# Refining a minibinder against GreA

The target is transcription elongation factor GreA from Caldisericota.

Target sequence: MREDSQNVKILISRHGYEELVKRLEYLKTIKRAEISEKIKQSITFGDLSENAEYDSAKQEQAFLESEIADIEAQIARAEIINEKEVGIDKVNVGCKVELRNVDKKTKVTYYITGPLEADPDNSRISWISPVGQGLMGHKIGDVVEITVPKGKVRFKIMKIERGKNE

Starting binder: MEEKREYSEEEIRRWRRFFRRLYRAFNPKVNKVSAFYIDFSIDRFIERRIKEENPTPEEVLDAFLEYAVLI

Predicted structure:
Amino acid sequence: MREDSQNVKILISRHGYEELVKRLEYLKTIKRAEISEKIKQSITFGDLSENAEYDSAKQEQAFLESEIADIEAQIARAEIINEKEVGIDKVNVGCKVELRNVDKKTKVTYYITGPLEADPDNSRISWISPVGQGLMGHKIGDVVEITVPKGKVRFKIMKIERGKNE
Amino acid sequence: MEEKREYSEEEIRRWRRFFRRLYRAFNPKVNKVSAFYIDFSIDRFIERRIKEENPTPEEVLDAFLEYAVLI
Repeated sequence: MREDSQNVKILISRHGYEELVKRLEYLKTIKRAEISEKIKQSITFGDLSENAEYDSAKQEQAFLESEIADIEAQIARAEIINEKEVGIDKVNVGCKVELRNVDKKTKVTYYITGPLEADPDNSRISWISPVGQGLMGHKIGDVVEITVPKGKVRFKIMKIERGKNE
Repeated sequence: MEEKREYSEEEIRRWRRFFRRLYRAFNPKVNKVSAFYIDFSIDRFIERRIKEENPTPEEVLDAFLEYAVLI
């Protein structure tokens, strides 16, 4: 694996980084071997002229190698965030943010996370999501407008706290 | 029809492909991030909201649009 020389950073927690490494290891060991065996079995009897299993397995192999390269590049650019050390003067990864939807007059609370840690059903949103991008760097009292497929959403930032630990 | 139902593996693959294209269209910044992040979030949505809840097709699209702005 070669390090990427680009200076682009992907903000991620320790847990998210470990999950990424685990996924990479699985792909490079178990999944790679499974696909190689599938290719071997598809050609064991020597007839490749109309071999859909071989063609499918080769396509899986190409997708696998592409995913491995993508994950390796992300690991090379990862910046691990210590959530206990983040400031709370502005919205950042690791913050718990209380918002008011200005138009609907409802309150929502989000924990700002890295991409792999997003889990909207548990109020965890990615900093790269449309909503996360609109919130990043803003302060209490700011009203942010976020463009989404159904129009625009306006949130007022009511409170910023450190998120609870993992 | 608009009734709740189970989706076949082929239908799930078509939904997954559609969601991936739709998400990238309205969040182009994600194109600079690994496809793994996008696929992970979409696969989780499919598991939790489609396979476990058996929604109508209209419910699927609405649910995805609400989910995708958060991932």

Every structure and every effect on binding described here comes from computation, not experiment.

1. Q: Can I order the starting binder with p.Tyr37His and p.Ile71Arg without losing binding? A: No, predicted binding drops sharply. Tyr37 lies against target Ile10, Leu20, Gln74, Pro115 and Leu116, whereas histidine keeps only Pro115, probably leaving a greasy patch poorly covered. Arg71 trades a backbone hydrogen bond with target Ser129 for a bond to the Pro115 backbone. The starting binder remains the parent, the design each step builds on.

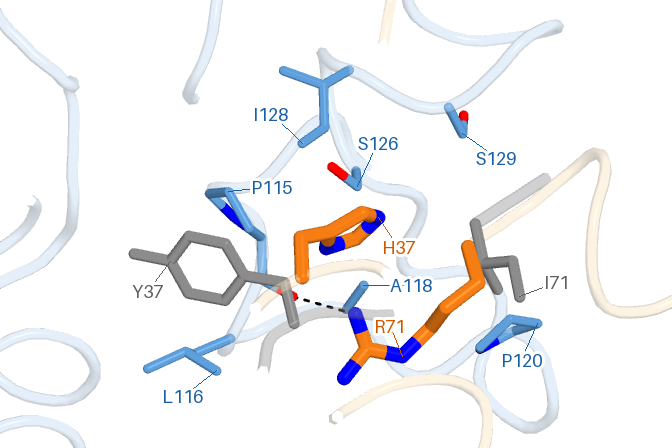
p.Ile71Arg and p.Tyr37His, with old side chains gray, new ones orange, and target residues including Pro115, Leu116 and Ser129 blue. Only one of the repeated predictions is pictured each time, with dashes for its possible hydrogen bonds; the description keeps to bonds found in a majority of the models.

2. Q: Which label fits p.Asp62Glu with p.Val69Arg: beneficial, detrimental or neutral? A: Neutral, by prediction. Glu62 preserves the salt bridge to target Lys150. Arg69 loses target Ser129 and Pro130 but still holds Val131 and Val148. The parent stays.

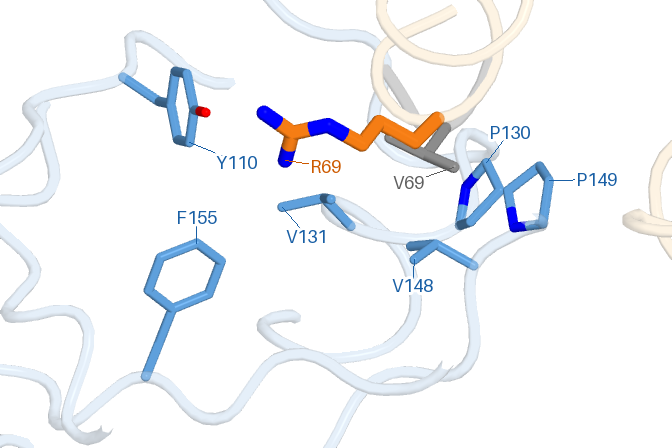
p.Val69Arg beside target Pro130, Val131 and Val148.

3. Q: Could you assess whether p.Lys29His, p.Arg49Tyr and p.Ile71Leu make a better or a worse binder? A: A worse one, as modelled. His29 gains a hydrogen bond to target Gln133, but uncharged Tyr49 forfeits the salt bridge to target Asp121, and Leu71 only grazes the surface. The binder shifts, and its Asn27 loses its hydrogen bonds.

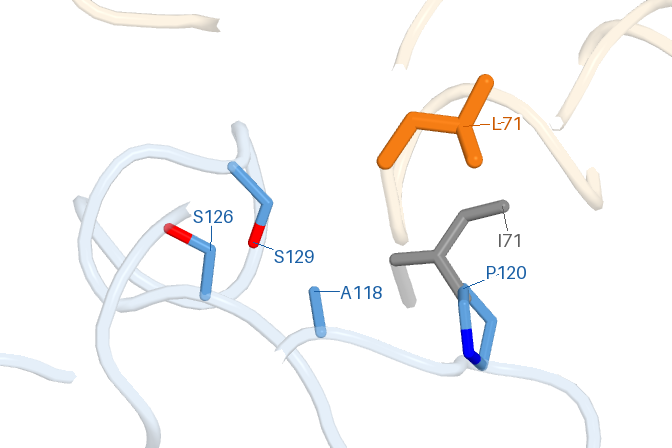
p.Ile71Leu near target Pro120 and Ser129.

4. Q: Do p.Asn27Arg, p.Phe36Ser and p.Tyr67Phe weaken the binder? A: Yes, predicted binding is weaker. Arg27 and Phe67 keep their predecessors' contacts. Small, polar Ser36 touches target Asp70 instead of covering Leu20, Arg23, Ile71 and Leu116, and the binder moves. The missing ring is the likeliest cause, though it is not tested alone.

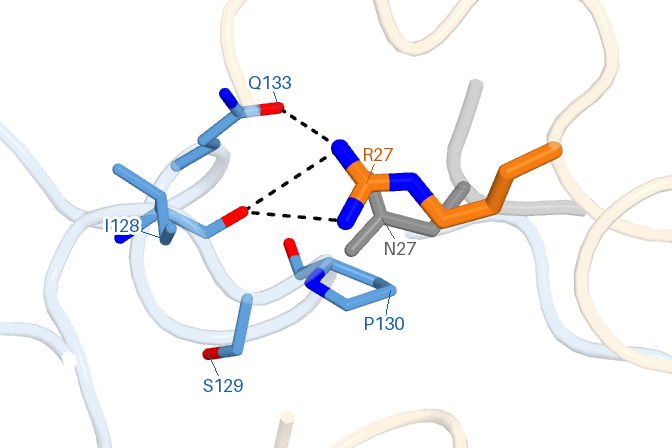
p.Asn27Arg with target Ile128, Pro130 and Gln133.

5. Q: Can I order p.Phe36Tyr and p.Tyr67Leu without worrying about binding? A: No, binding is expected to drop. Leu67 still meets target Pro120. Tyr36 hydrogen-bonds to target Arg23 but leaves Leu20 and Leu116, suggesting that its hydroxyl draws the ring toward polar partners. Binder Asn27 also loses its hydrogen bonds.

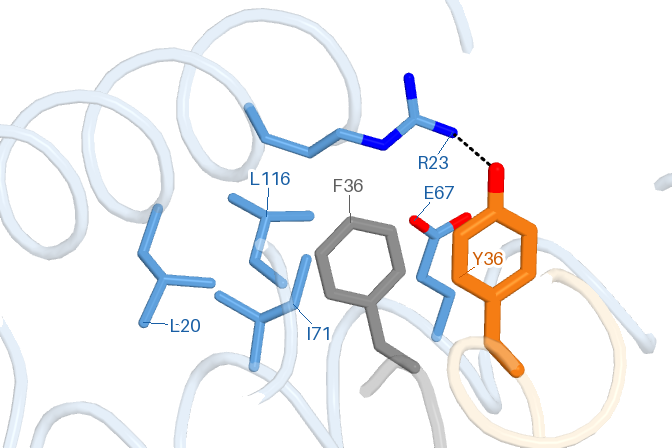
p.Phe36Tyr among target Leu20, Arg23 and Glu67.

6. Q: Is p.Phe26Val with p.Arg48Gln beneficial, detrimental or neutral? A: Neutral in the model. Val26 keeps target Pro149 but not Pro130, and Gln48 gives up salt bridges to target Asp119 and Asp121. Those contacts appear dispensable, or are offset by binder Val69 reaching target Pro149. The parent stays.

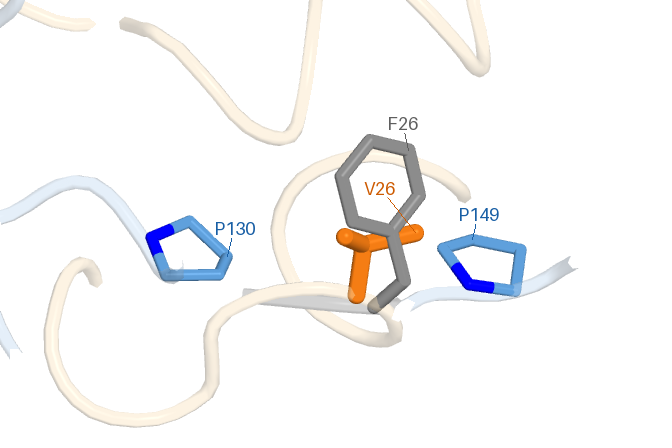
p.Phe26Val beside target Pro130 and Pro149.

7. Q: Would you judge the binder better or worse with p.Lys32Leu and p.Phe40Arg? A: Better, by prediction. In the binder's loop, Lys32 hardly reaches the target, while leucine rests on target Ile10 and bonds through its backbone to Arg77. On helix 2, Arg40 keeps target Leu116 and adds a salt bridge to Glu19, suiting its greasy stem and charged tip. Either replacement could be responsible, and both enter the new parent.

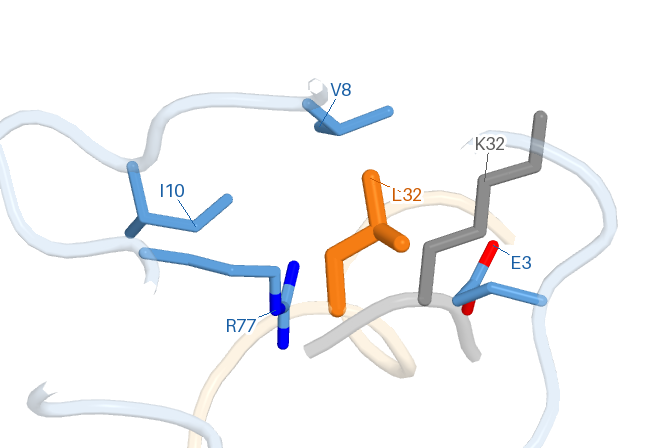
p.Lys32Leu near target Val8, Ile10 and Arg77.

8. Q: Do p.Tyr23His, p.Arg44Asn and p.Leu65Phe weaken this parent? A: No, computed binding is about the same. Binder position 23 has little contact to lose, Asn44 drops the hydrogen bond to target Ala118, and Phe65 keeps target Pro149 without Lys150. These look like peripheral contacts. The parent stays.

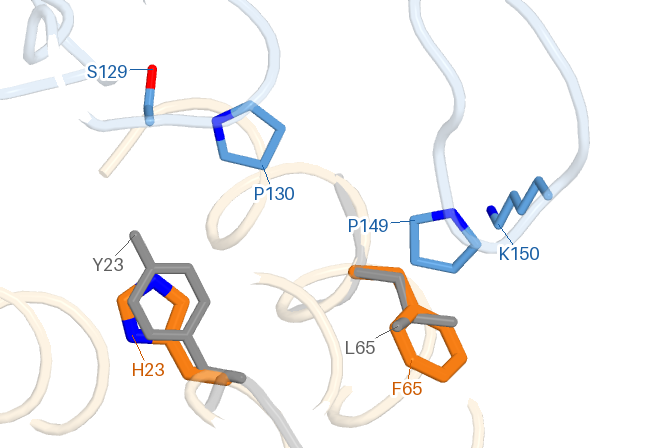
p.Leu65Phe and p.Tyr23His with target Pro130, Pro149 and Lys150.

9. Q: Can I order p.Asn27Leu, p.Arg44Trp and p.Asp62Ser and still keep binding? A: No, a large loss is predicted. Leucine's side chain cannot reproduce Asn27's hydrogen bonds to target Ile128 and Gln133. Trp44 loses the bond to target Ala118, and Ser62 the salt bridge to target Lys150. Since step 8 tolerates losing the Ala118 bond, suspicion falls more on positions 27 and 62.

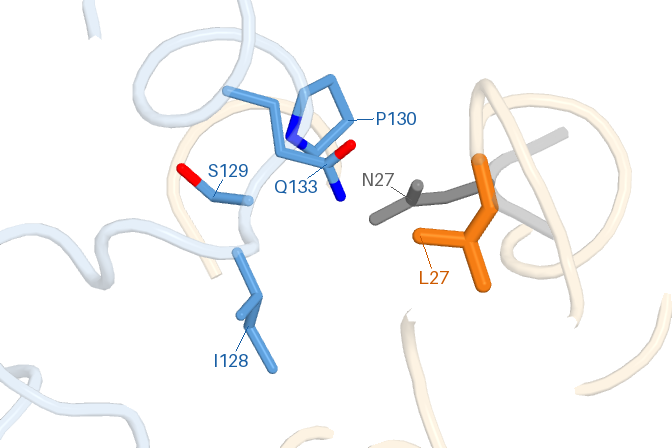
p.Asn27Leu beside target Ile128, Pro130 and Gln133.

10. Q: Beneficial, detrimental or neutral: which describes p.Ala35Leu, p.Phe36Leu and p.Arg40Ser? A: Strongly detrimental, as modelled. None of the new residues holds a lasting contact, so these helix 2 positions release target Asp70, Glu19, Leu20, Arg23 and Leu116. The binder shifts, plausibly for want of that anchor.

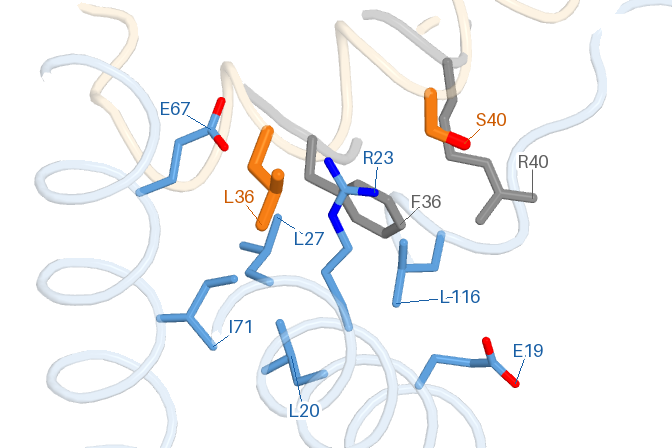
p.Phe36Leu and p.Arg40Ser near target Glu19, Leu20 and Arg23.

11. Q: Could you assess whether p.Ala35Pro and p.Ile71Leu leave the binder better or worse? A: Worse, by prediction. Proline has no backbone amide hydrogen, which may explain the lost bond to target Asp70. At the binder's tail, Leu71 keeps target Pro120 but loses Ala118.

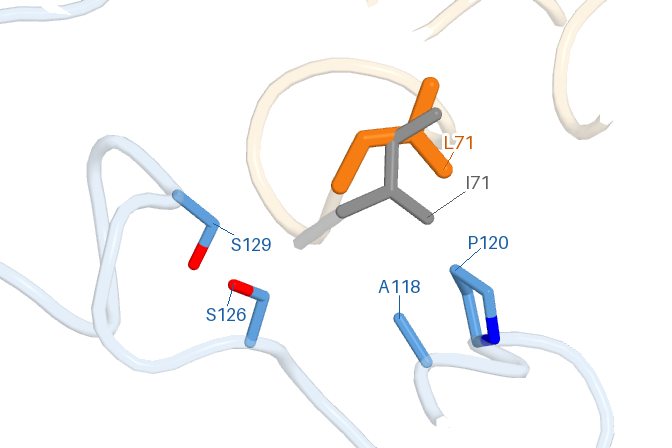
p.Ile71Leu beside target Ala118 and Pro120.

12. Q: Do p.Val33Ile and p.Tyr37Phe make a weaker binder? A: No, predicted binding holds steady. Ile33 adds target Ile10 to its contacts. Phe37 loses the hydrogen bond to the target's Gly16 backbone but retains the packing, so the ring seems to matter more than the hydroxyl. The parent stays.

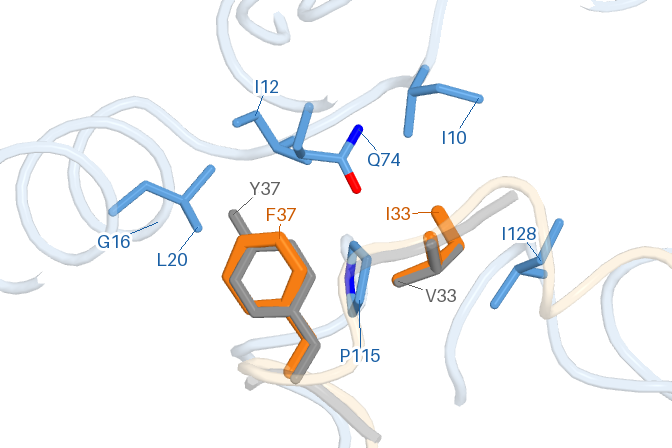
p.Tyr37Phe and p.Val33Ile among target Ile10, Gly16, Leu20 and Pro115.

13. Q: Can I order p.Phe26Val, p.Ser34Ala and p.Tyr37Phe without sacrificing binding? A: Yes, binding is predicted to improve. The replaced residues do not explain why: Val26 loses target Pro130, while Ala34 and Phe37 lose hydrogen bonds to target Asp70 and Gly16. The loop may simply sit better, as binder Lys29, Asn31 and Leu32 gain hydrogen bonds to target Gln133, Arg77 and Gln74, respectively. All three replacements enter the new parent.

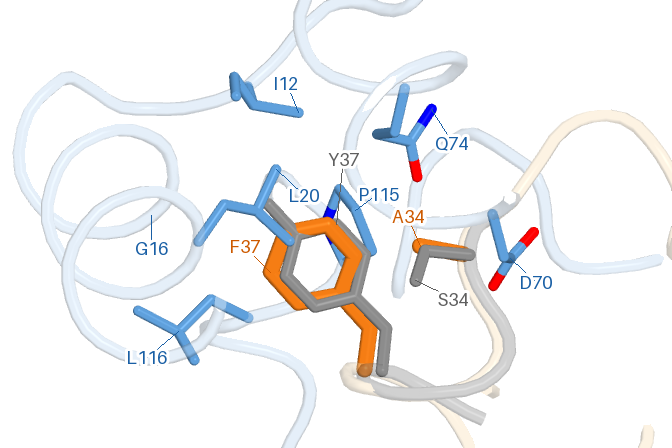
p.Tyr37Phe and p.Ser34Ala with target Gly16, Leu20, Asp70 and Gln74.

14. Q: Are p.Asn27Gln, p.Phe36Tyr and p.Ala68Val together beneficial, detrimental or neutral? A: Detrimental in the model. Gln27 keeps the bond to target Ile128 and gains one to Gln133, but leaves Pro130, while binder Lys29 loses its own Gln133 bond. Tyr36 loses target Glu19, and position 68 remains marginal. Small disturbances may be adding up.

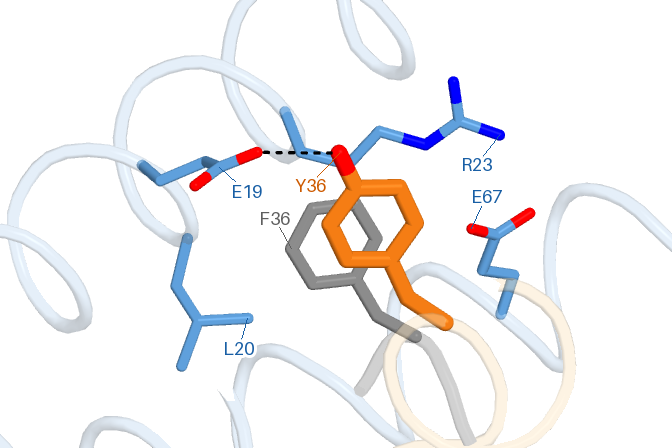
p.Phe36Tyr beside target Glu19, Leu20 and Arg23.

15. Q: Would you expect a better or a worse binder from p.Asn27Gln, p.Lys29Met and p.Val33Leu? A: A far worse one, by prediction. Here Gln27 misses the target's Ile128 backbone, Met29 lets go of target Gln133, and Leu33 exchanges target Pro115 for Val8. The binder repositions and its loop backbone loses bonds to target Gln74 and Arg77, suggesting that these contacts depend on one another.

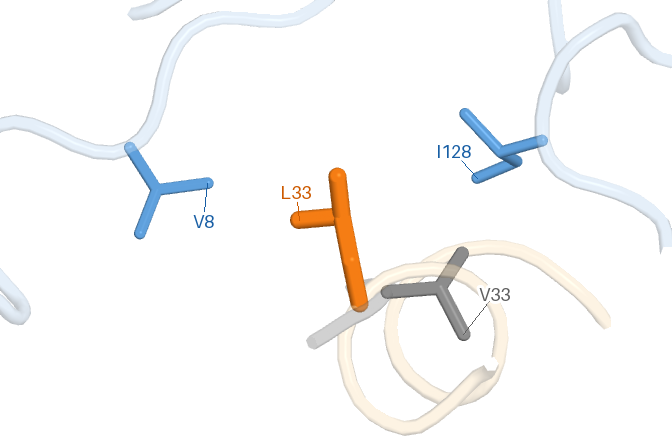
p.Val33Leu near target Val8 and Ile128, with the old binder overlaid on the new pose.

16. Q: Do p.Leu32Trp, p.Val69Met and p.Leu70Tyr weaken the binder? A: Yes, computed binding is much weaker. Met69 and Tyr70 preserve most of their helix 3 contacts. Bulky Trp32, however, abandons the target's hydrophobic Val8, Ile10 and Ile128 for polar Ser66, Glu67 and Asp70, and binder Asn27 loses its hold. The loop is the likelier source of trouble.

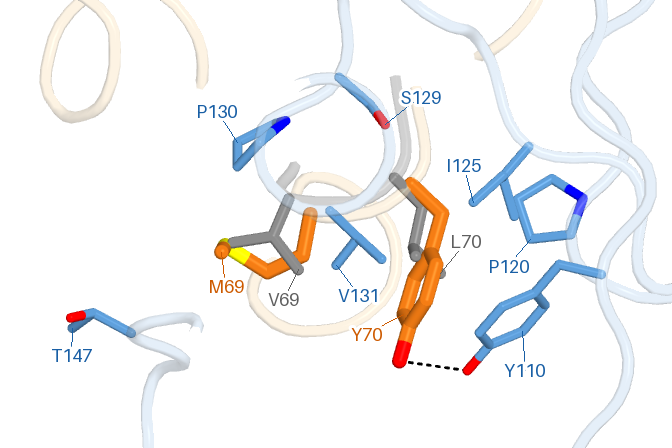
p.Leu70Tyr and p.Val69Met among target Tyr110, Ile125, Pro130 and Val131.

17. Q: Can I order p.Asn27Gly and p.Val33Ile without risking binding? A: No, predicted binding falls steeply. Glycine has no side chain to bond with target Ile128, Ile33 loses target Pro115, and binder Lys29 leaves target Gln133. Ile33 is tolerated in step 12, which points toward the glycine, although the parent there differs.

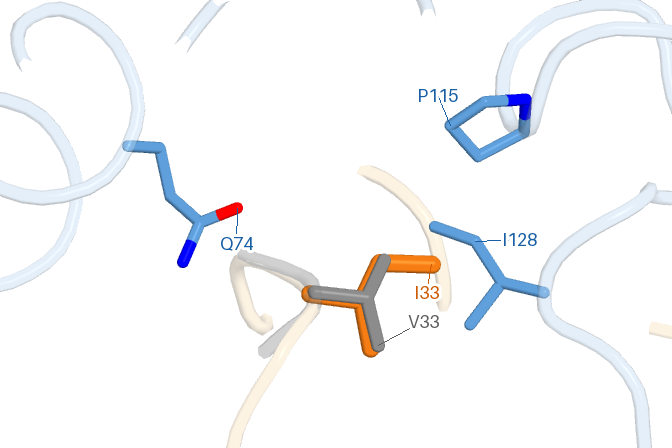
p.Val33Ile near target Gln74, Pro115 and Ile128.

18. Q: Which label suits p.Val26Phe, p.Val33Lys and p.Val69Lys: beneficial, detrimental or neutral? A: Severely detrimental, as modelled. Phe26 keeps target Pro149, but Lys33 leaves target Pro115 and Ile128, and Lys69 loses target Ser129 and Pro130. Arginine at 69 is tolerated with similar losses in step 2, so the charge at hydrophobic position 33 is the stronger suspect.

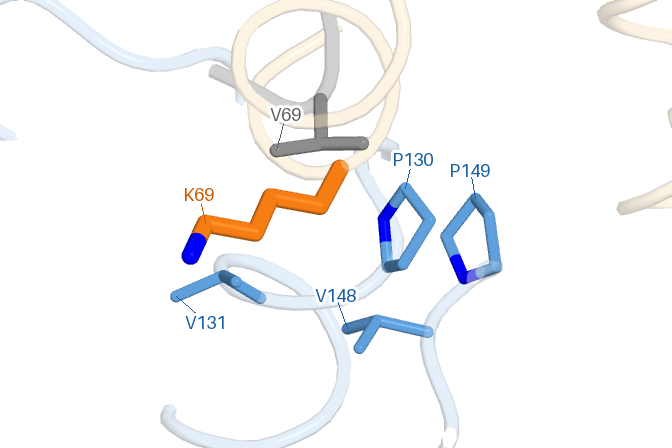
p.Val69Lys beside target Pro130, Val131 and Val148.

The best design is the parent from step 13, carrying p.Phe26Val, p.Lys32Leu, p.Ser34Ala, p.Tyr37Phe and p.Phe40Arg. It is predicted to bind far better than the starting binder, with a confidently modelled interface.

Final sequence: MEEKREYSEEEIRRWRRFFRRLYRAVNPKVNLVAAFFIDRSIDRFIERRIKEENPTPEEVLDAFLEYAVLI

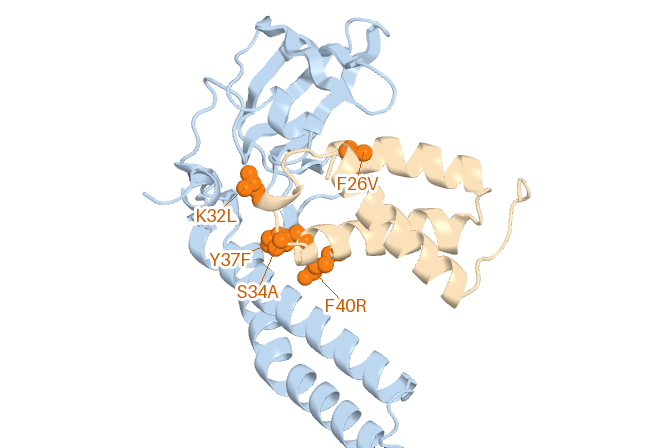
The whole final complex, with the target pale blue, the binder pale orange and side chains that differ from the start as orange spheres.

What does GreA want from a binder? Replacements always come in groups here, so preferences at single positions are inferences. In the binder's loop, the predictions favor Asn27 hydrogen-bonded to the target's Ile128 backbone, Lys29 reaching target Gln133, and modest hydrophobic side chains at 32 and 33 against target Val8, Ile10, Pro115 and Ile128. Alanines at 34 and 35 accommodate backbone bonds to target Gln74 and Asp70.

On helix 2, they favor phenylalanine at 36 and phenylalanine or tyrosine at 37 around target Leu20, with Arg40 pairing with target Glu19. At the binder's end, they favor retaining hydrophobic Val69, Leu70 and Ile71 around target Pro120 and Val131, with backbone bonds to target Ser126, Ser129 and Val131, although position 69 can accept arginine. Binder positions 23, 26, 44, 48 and 65 also show some latitude.

The predictions disfavor every combination that replaces binder Asn27, Phe36 or Ile71. They also argue against tryptophan at 32, lysine at 33, proline at 35 and histidine at 37. Check the loop even when changing something else, because every step that breaks the bond from binder position 27 to target Ile128 is predicted to weaken binding.